User: The target is a DUF4248 domain-containing protein from Bacteroides.

Target sequence: MKEVNFDWLLQGCHPLSEVAQAYFPCMHNSSAVRSFRKHVKEIVDLYAGLLEVGYTDQITILTPLQIAVLIRHLGLPNQARREMEQ

Starting antibody Fv, numbered sequentially along each chain: VH: EVQLVQSGAEVKKPGESLKISCKGSGYDFTTAFIGWVRQMPGKGLEWMGDILFLGSLITYSEKFKVQVTISADKSISTAYLQWSSLKASDTAMYYCARYVYSDPLGGGWRMAYWGQGTLVTVSS VL: DIVMTQTPLSLSVTPGQPASISCRSSQSLLHINGNNLLHWYLQKPGQSPQLLIYKASNRASGVPDRFSGSGSGTDFTLKISRVEAEDVGVYYCSQSLSTRWTFGQGTKVEIK

Expert: All structures and binding outcomes here are predicted, not measured.

User: Would the heavy G55E mutant bind better or worse than the starting design?

Expert: Far better, by prediction. Heavy Gly55 in CDR-H2 only grazes target Ala68, whereas glutamate rests against Pro64, Leu65 and Ala68 on a target helix. The added packing probably outweighs two lost contacts, from heavy Leu52 to target Ile71 and from the light Thr99 backbone to target Arg72. This becomes the working design.

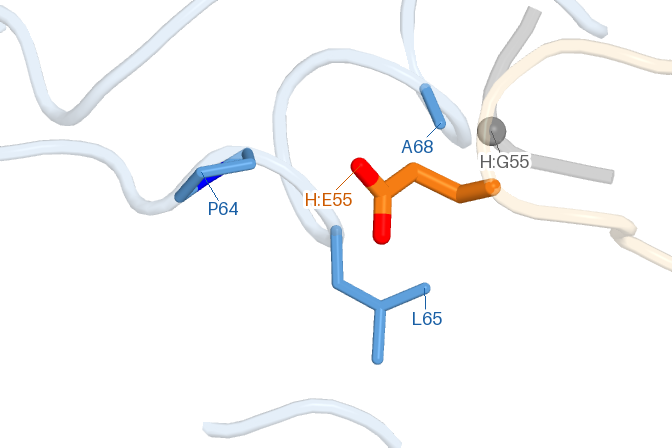
Heavy G55E, with the old residue gray, the new one orange, and target Pro64, Leu65 and Ala68 blue. Each close-up shows one of several predicted models, with close polar atoms joined by dashes; the text goes by what most predictions agree on, which may be fewer bonds.

User: Does heavy E55L reduce the hold on the target?

Expert: Yes, the predicted hold is reduced. Leucine leaves the glutamate's patch for target Leu10, the pose shifts, and heavy Leu52 and Leu54 lose target Arg72 and Ala68, respectively. Bulk alone seems insufficient here, so glutamate stays.

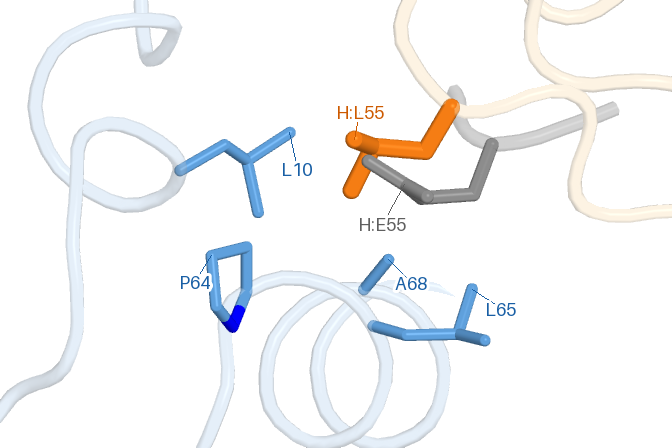
Heavy E55L with target Leu10, Pro64, Leu65 and Ala68.

User: How would binding shift with heavy Y101N?

Expert: It is predicted to strengthen. Heavy Tyr101 in CDR-H3 lies against target Leu74, Gly75 and Gln79, while asparagine just brushes Leu74. However, the pose moves: heavy Gly106 gains a backbone-to-backbone hydrogen bond with target Leu74, and heavy Trp109 switches its hydrogen bond from the backbone of target Arg72 to that of His73. The smaller residue may let the loop settle better. The change is kept.

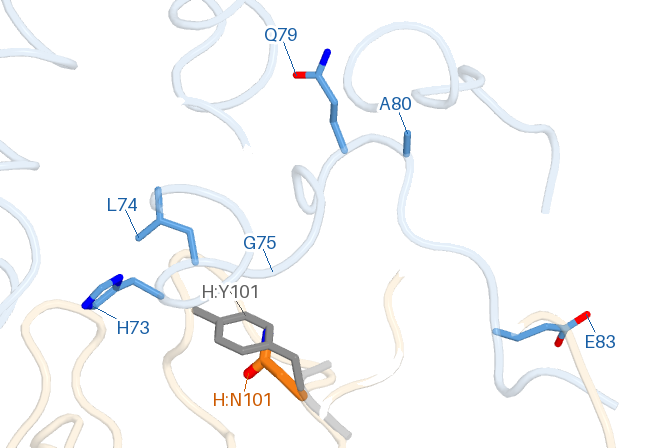
Heavy Y101N with target residues including Leu74, Gly75 and Gln79.

User: Would heavy I58T bind better or worse than the working design?

Expert: Neither; the prediction is about the same. Neither residue at this CDR-H2 position steadily touches the target, and heavy Leu54 loses target Ile71 at no apparent cost. Isoleucine stays.

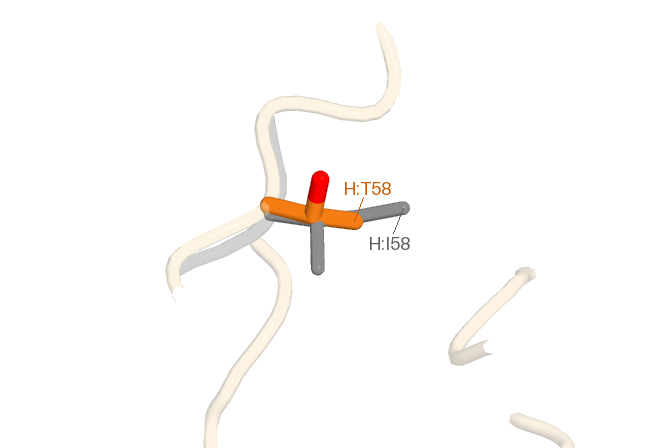
Heavy I58T, with no target residue near enough to draw.

User: Does heavy G106Q loosen the hold?

Expert: Yes, the modelled hold is much weaker. The backbone hydrogen bond to target Leu74 disappears, glutamine finds no lasting contact, and heavy Trp109 returns to the backbone of target Arg72. Glycine, with no side chain, probably permits the close approach that backbone pairing needs, and it is retained.

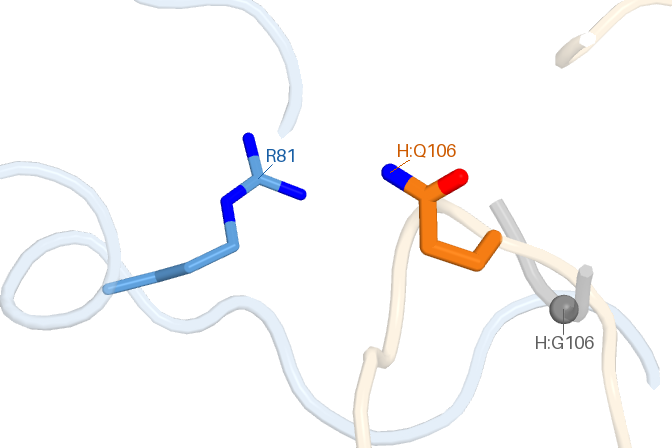
Heavy G106Q with target Arg81, the old binder overlaid on the new pose.

User: What happens to binding with heavy S102Y?

Expert: It is not expected to shift. Heavy Ser102 in CDR-H3 has no stable contact. Tyrosine pairs its backbone with that of target Ala80, lies against Glu83 and Gln86, and hydrogen-bonds to Gln86. The contacts don't explain why this brings no gain. The change is dropped.

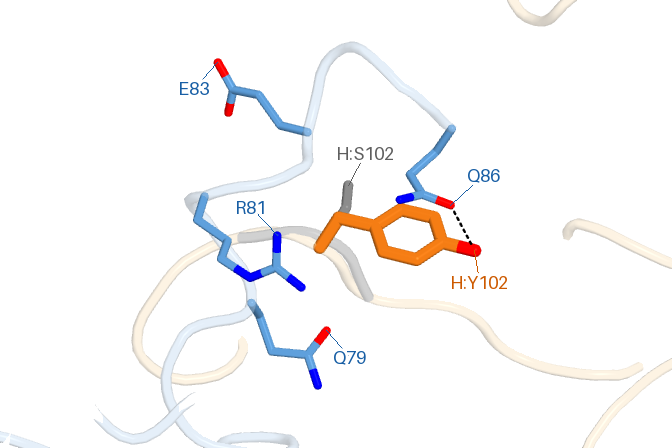
Heavy S102Y with target Gln79, Arg81, Glu83 and Gln86.

User: Would the heavy D28N mutant bind better or worse?

Expert: About the same, by prediction. This CDR-H1 position has no steady target partner, with or without its charge. Gains elsewhere, such as heavy Leu105 reaching target Tyr23 and His39, make no evident difference. Aspartate stays.

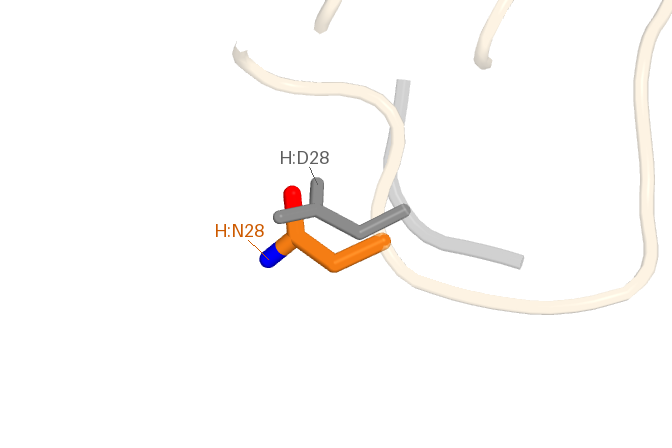
Heavy D28N, with no target residue within drawing range.

User: Does heavy L52I weaken the hold?

Expert: Yes, the computed hold weakens. Isoleucine in CDR-H2 keeps leucine's contact with target Arg72 and adds Ile71, but heavy Leu57 comes off that arginine. Branching nearer the backbone may disturb the packing around it. Leucine stays.

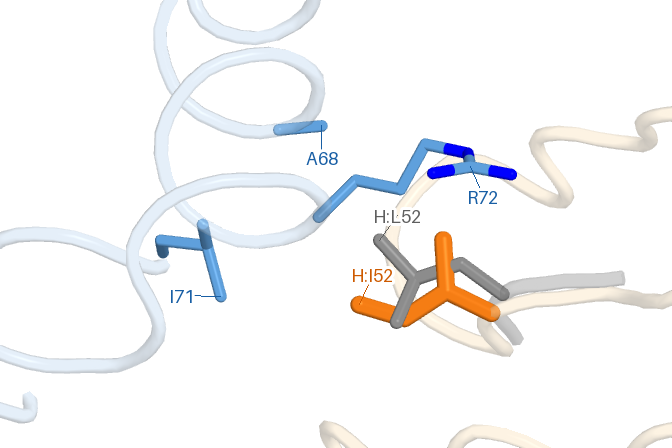
Heavy L52I with target Ala68, Ile71 and Arg72.

User: How would binding shift with heavy T30N and heavy W109Y together?

Expert: It is predicted to weaken. Heavy position 30 in CDR-H1 skims target Leu10 either way. In CDR-H3, tryptophan bonds to the backbone of target His73 and covers Gly75, whereas tyrosine bonds to the backbone of target Ile71 instead. Losing the broad ring is a plausible cause, but this mutant doesn't separate the changes. Neither is kept.

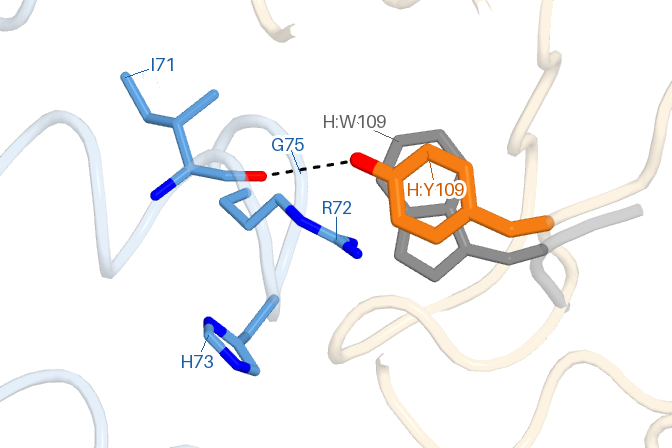
Heavy W109Y with target Ile71, Arg72, His73 and Gly75.

User: Would heavy Y27N with light I32L bind better or worse?

Expert: Neither; modelled binding is similar. Heavy position 27 in CDR-H1 has no steady contact before or after. In CDR-L1, leucine keeps target His39 and Ile43 but loses Glu42, while heavy Asn101 picks up target Gln79. The two similar hydrophobic side chains seem to do much the same job. The working design is unchanged.

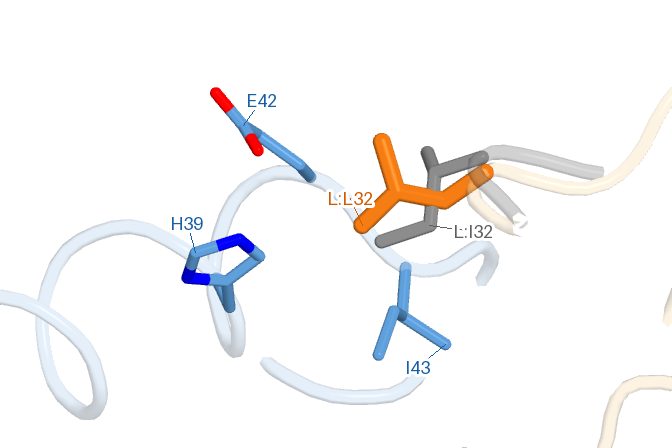
Light I32L with target His39, Glu42 and Ile43.

User: Does heavy F33W reduce the hold?

Expert: Yes, the predicted hold is reduced. Both rings at this CDR-H1 position lie against target Arg72, but with tryptophan the arginine loses its salt bridge to heavy Asp50 and its packing with light Thr99. The larger ring probably crowds the site, and a new hydrogen bond from light Ser98 to target Asp45 doesn't compensate. The change is dropped.

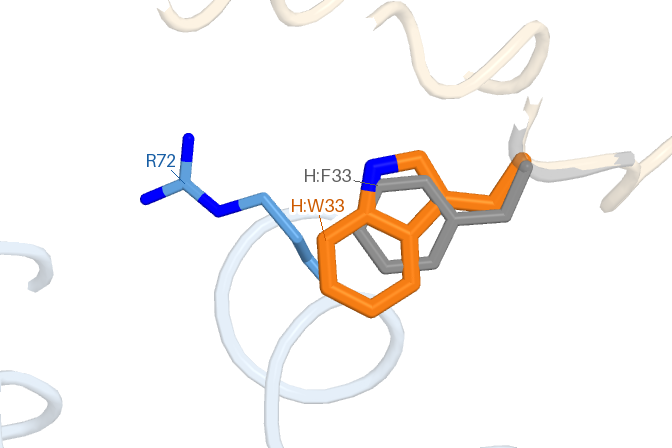
Heavy F33W with target Arg72.

User: How would binding respond to light S98K?

Expert: It is expected to stay level. Serine in CDR-L3 only brushes target Val44 and Asp45, and lysine grazes Asp45 without forming a salt bridge. Some packing is lost elsewhere, including heavy Leu57 on target Arg72, so that loss alone need not be costly. Serine stays.

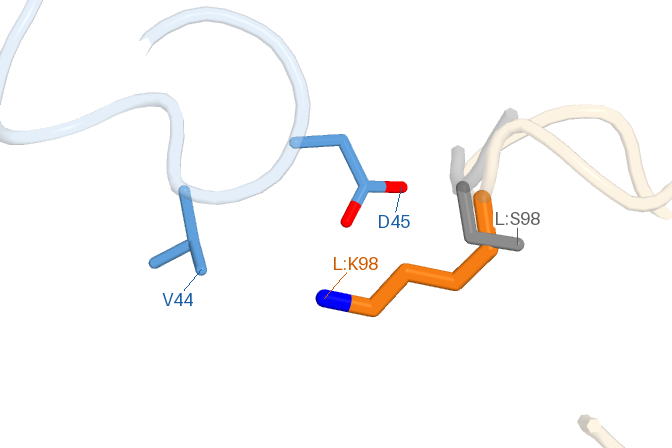
Light S98K with target Val44 and Asp45.

User: Would heavy E55D with heavy L57Q bind better or worse?

Expert: Far worse, by prediction. The shorter aspartate loses target Pro64 and Leu65 and hardly reaches Ala68. Glutamine, also in CDR-H2, keeps target Ala68 and Arg72 and bonds to the Ala68 backbone, but gives up Val69. The bond from heavy Gly106 to target Leu74 also goes. Poorer coverage of the helix may be responsible, though neither change can be blamed alone. Both are dropped.

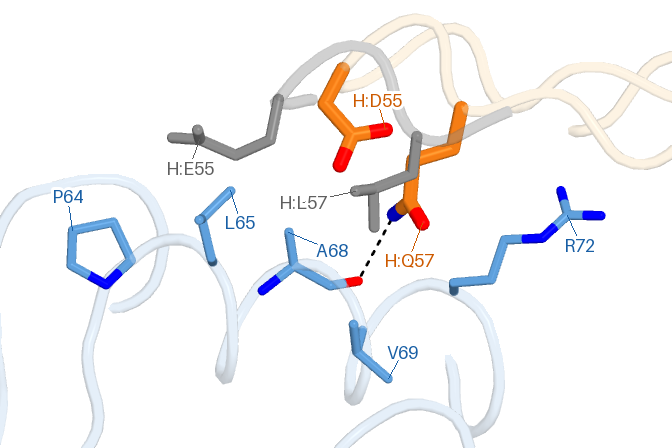
Heavy E55D and L57Q with target Pro64, Leu65, Ala68, Val69 and Arg72.

User: Does heavy W109T loosen the hold?

Expert: Yes, the predicted hold is greatly reduced. No reliable pose emerges, so threonine's contacts are unknown. It is presumably too small to replace a ring that both covers target Gly75 and bonds to the His73 backbone. Tryptophan stays.

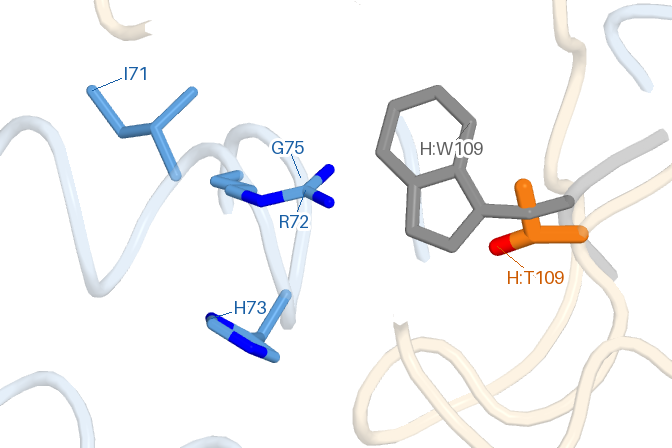
Heavy W109T with target Ile71, Arg72, His73 and Gly75.

User: How would binding shift with light T99P?

Expert: It is expected to weaken. Threonine in CDR-L3 hydrogen-bonds to target Asp45 through both backbone and side chain, and touches Arg72 and His73. Proline only rests against Asp45. It has neither a backbone NH nor a hydroxyl, which likely explains the decline. Threonine stays.

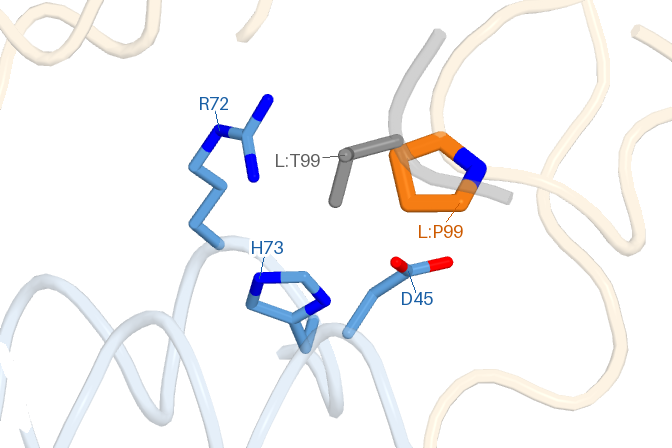
Light T99P with target Asp45, Arg72 and His73.

User: Would the heavy L54F mutant bind better or worse?

Expert: Neither; computed binding is about the same. Phenylalanine in CDR-H2 keeps leucine's contacts with target Leu10, Ala68 and Ile71 and adds Ile67. This hydrophobic patch seems to accept extra bulk without rewarding it. Leucine stays.

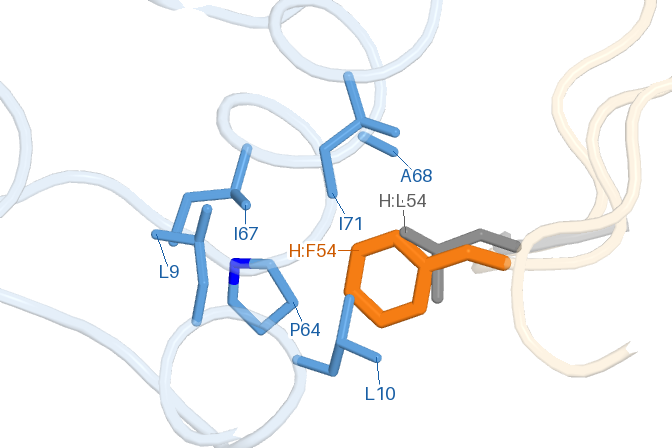
Heavy L54F with target residues including Leu10, Ile67, Ala68 and Ile71.

User: Do heavy F33I and heavy S102T together reduce the hold?

Expert: No, the predicted hold becomes firmer. Isoleucine still lies against target Arg72, and threonine reaches target Glu83 where serine has no steady partner. Nearby contacts rearrange: among others, heavy Thr31 gains target Ile71 and light Ser98 bonds to target Asp45, while heavy Thr59 loses its bond to the arginine. A better fit around the arginine or the added packing could help, but the credit can't be divided. Both changes join the working design.

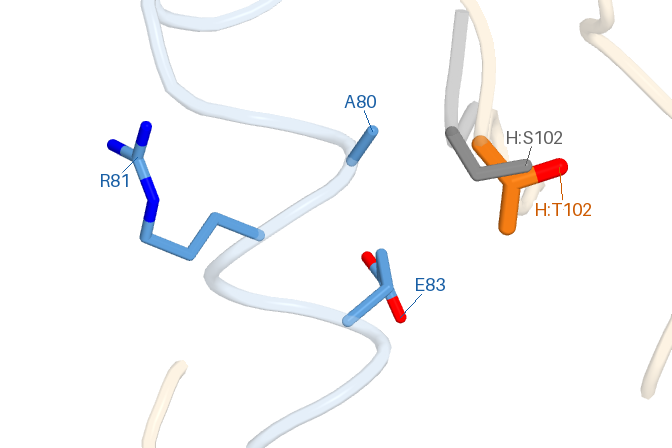
Heavy S102T with target Ala80, Arg81 and Glu83.

User: How would binding shift with heavy Y27W?

Expert: It is not predicted to shift. Tyrosine has no steady contact, while tryptophan touches and hydrogen-bonds to target Gln86. That residue ends the target chain and may be too mobile to offer much grip. Tyrosine stays.

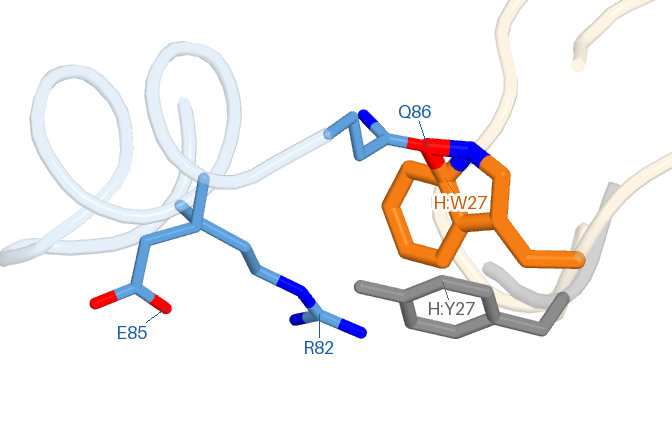
Heavy Y27W with target Arg82, Glu85 and Gln86.

User: Which design ranks highest, and what does this target want from a binder?

Expert: The best design carries heavy F33I, G55E, Y101N and S102T. It is predicted to bind far better than the start, with a confidently modelled interface.

Its sequence: VH: EVQLVQSGAEVKKPGESLKISCKGSGYDFTTAIIGWVRQMPGKGLEWMGDILFLESLITYSEKFKVQVTISADKSISTAYLQWSSLKASDTAMYYCARYVNTDPLGGGWRMAYWGQGTLVTVSS VL: DIVMTQTPLSLSVTPGQPASISCRSSQSLLHINGNNLLHWYLQKPGQSPQLLIYKASNRASGVPDRFSGSGSGTDFTLKISRVEAEDVGVYYCSQSLSTRWTFGQGTKVEIK

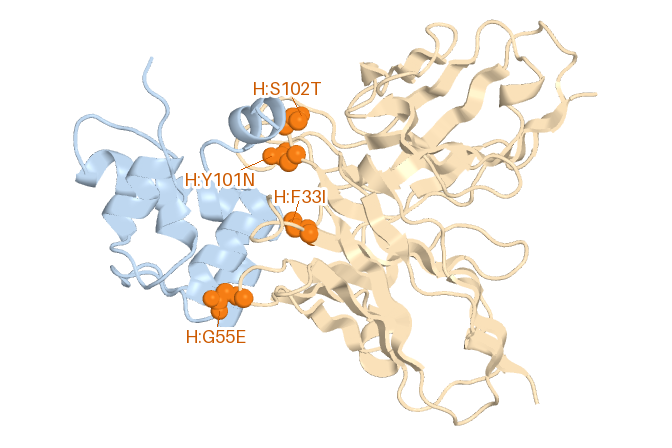
The whole final complex, with the target pale blue, the binder pale orange and side chains that differ from the start as orange spheres.

The predictions favor surrounding target Arg72 with an acidic partner, heavy Asp50, and medium-sized hydrophobic side chains, heavy Ile33, Leu52 and Leu57. Along the same helix, heavy Glu55 covers target Pro64, Leu65 and Ala68 better than glycine or leucine, while heavy position 54 accepts leucine or phenylalanine.

At target His73 to Gly75, they favor hydrogen bonds to the backbone from heavy Gly106 and Trp109, with asparagine rather than tyrosine at heavy position 101. At target Asp45, they favor a hydrogen-bond donor such as light Thr99.

They disfavor tryptophan at heavy 33, isoleucine at heavy 52, glutamine at heavy 106, threonine at heavy 109, proline at light 99, and heavy Asp55 paired with Gln57. Larger aromatic residues that reach the end of the target chain add contacts but no predicted binding strength.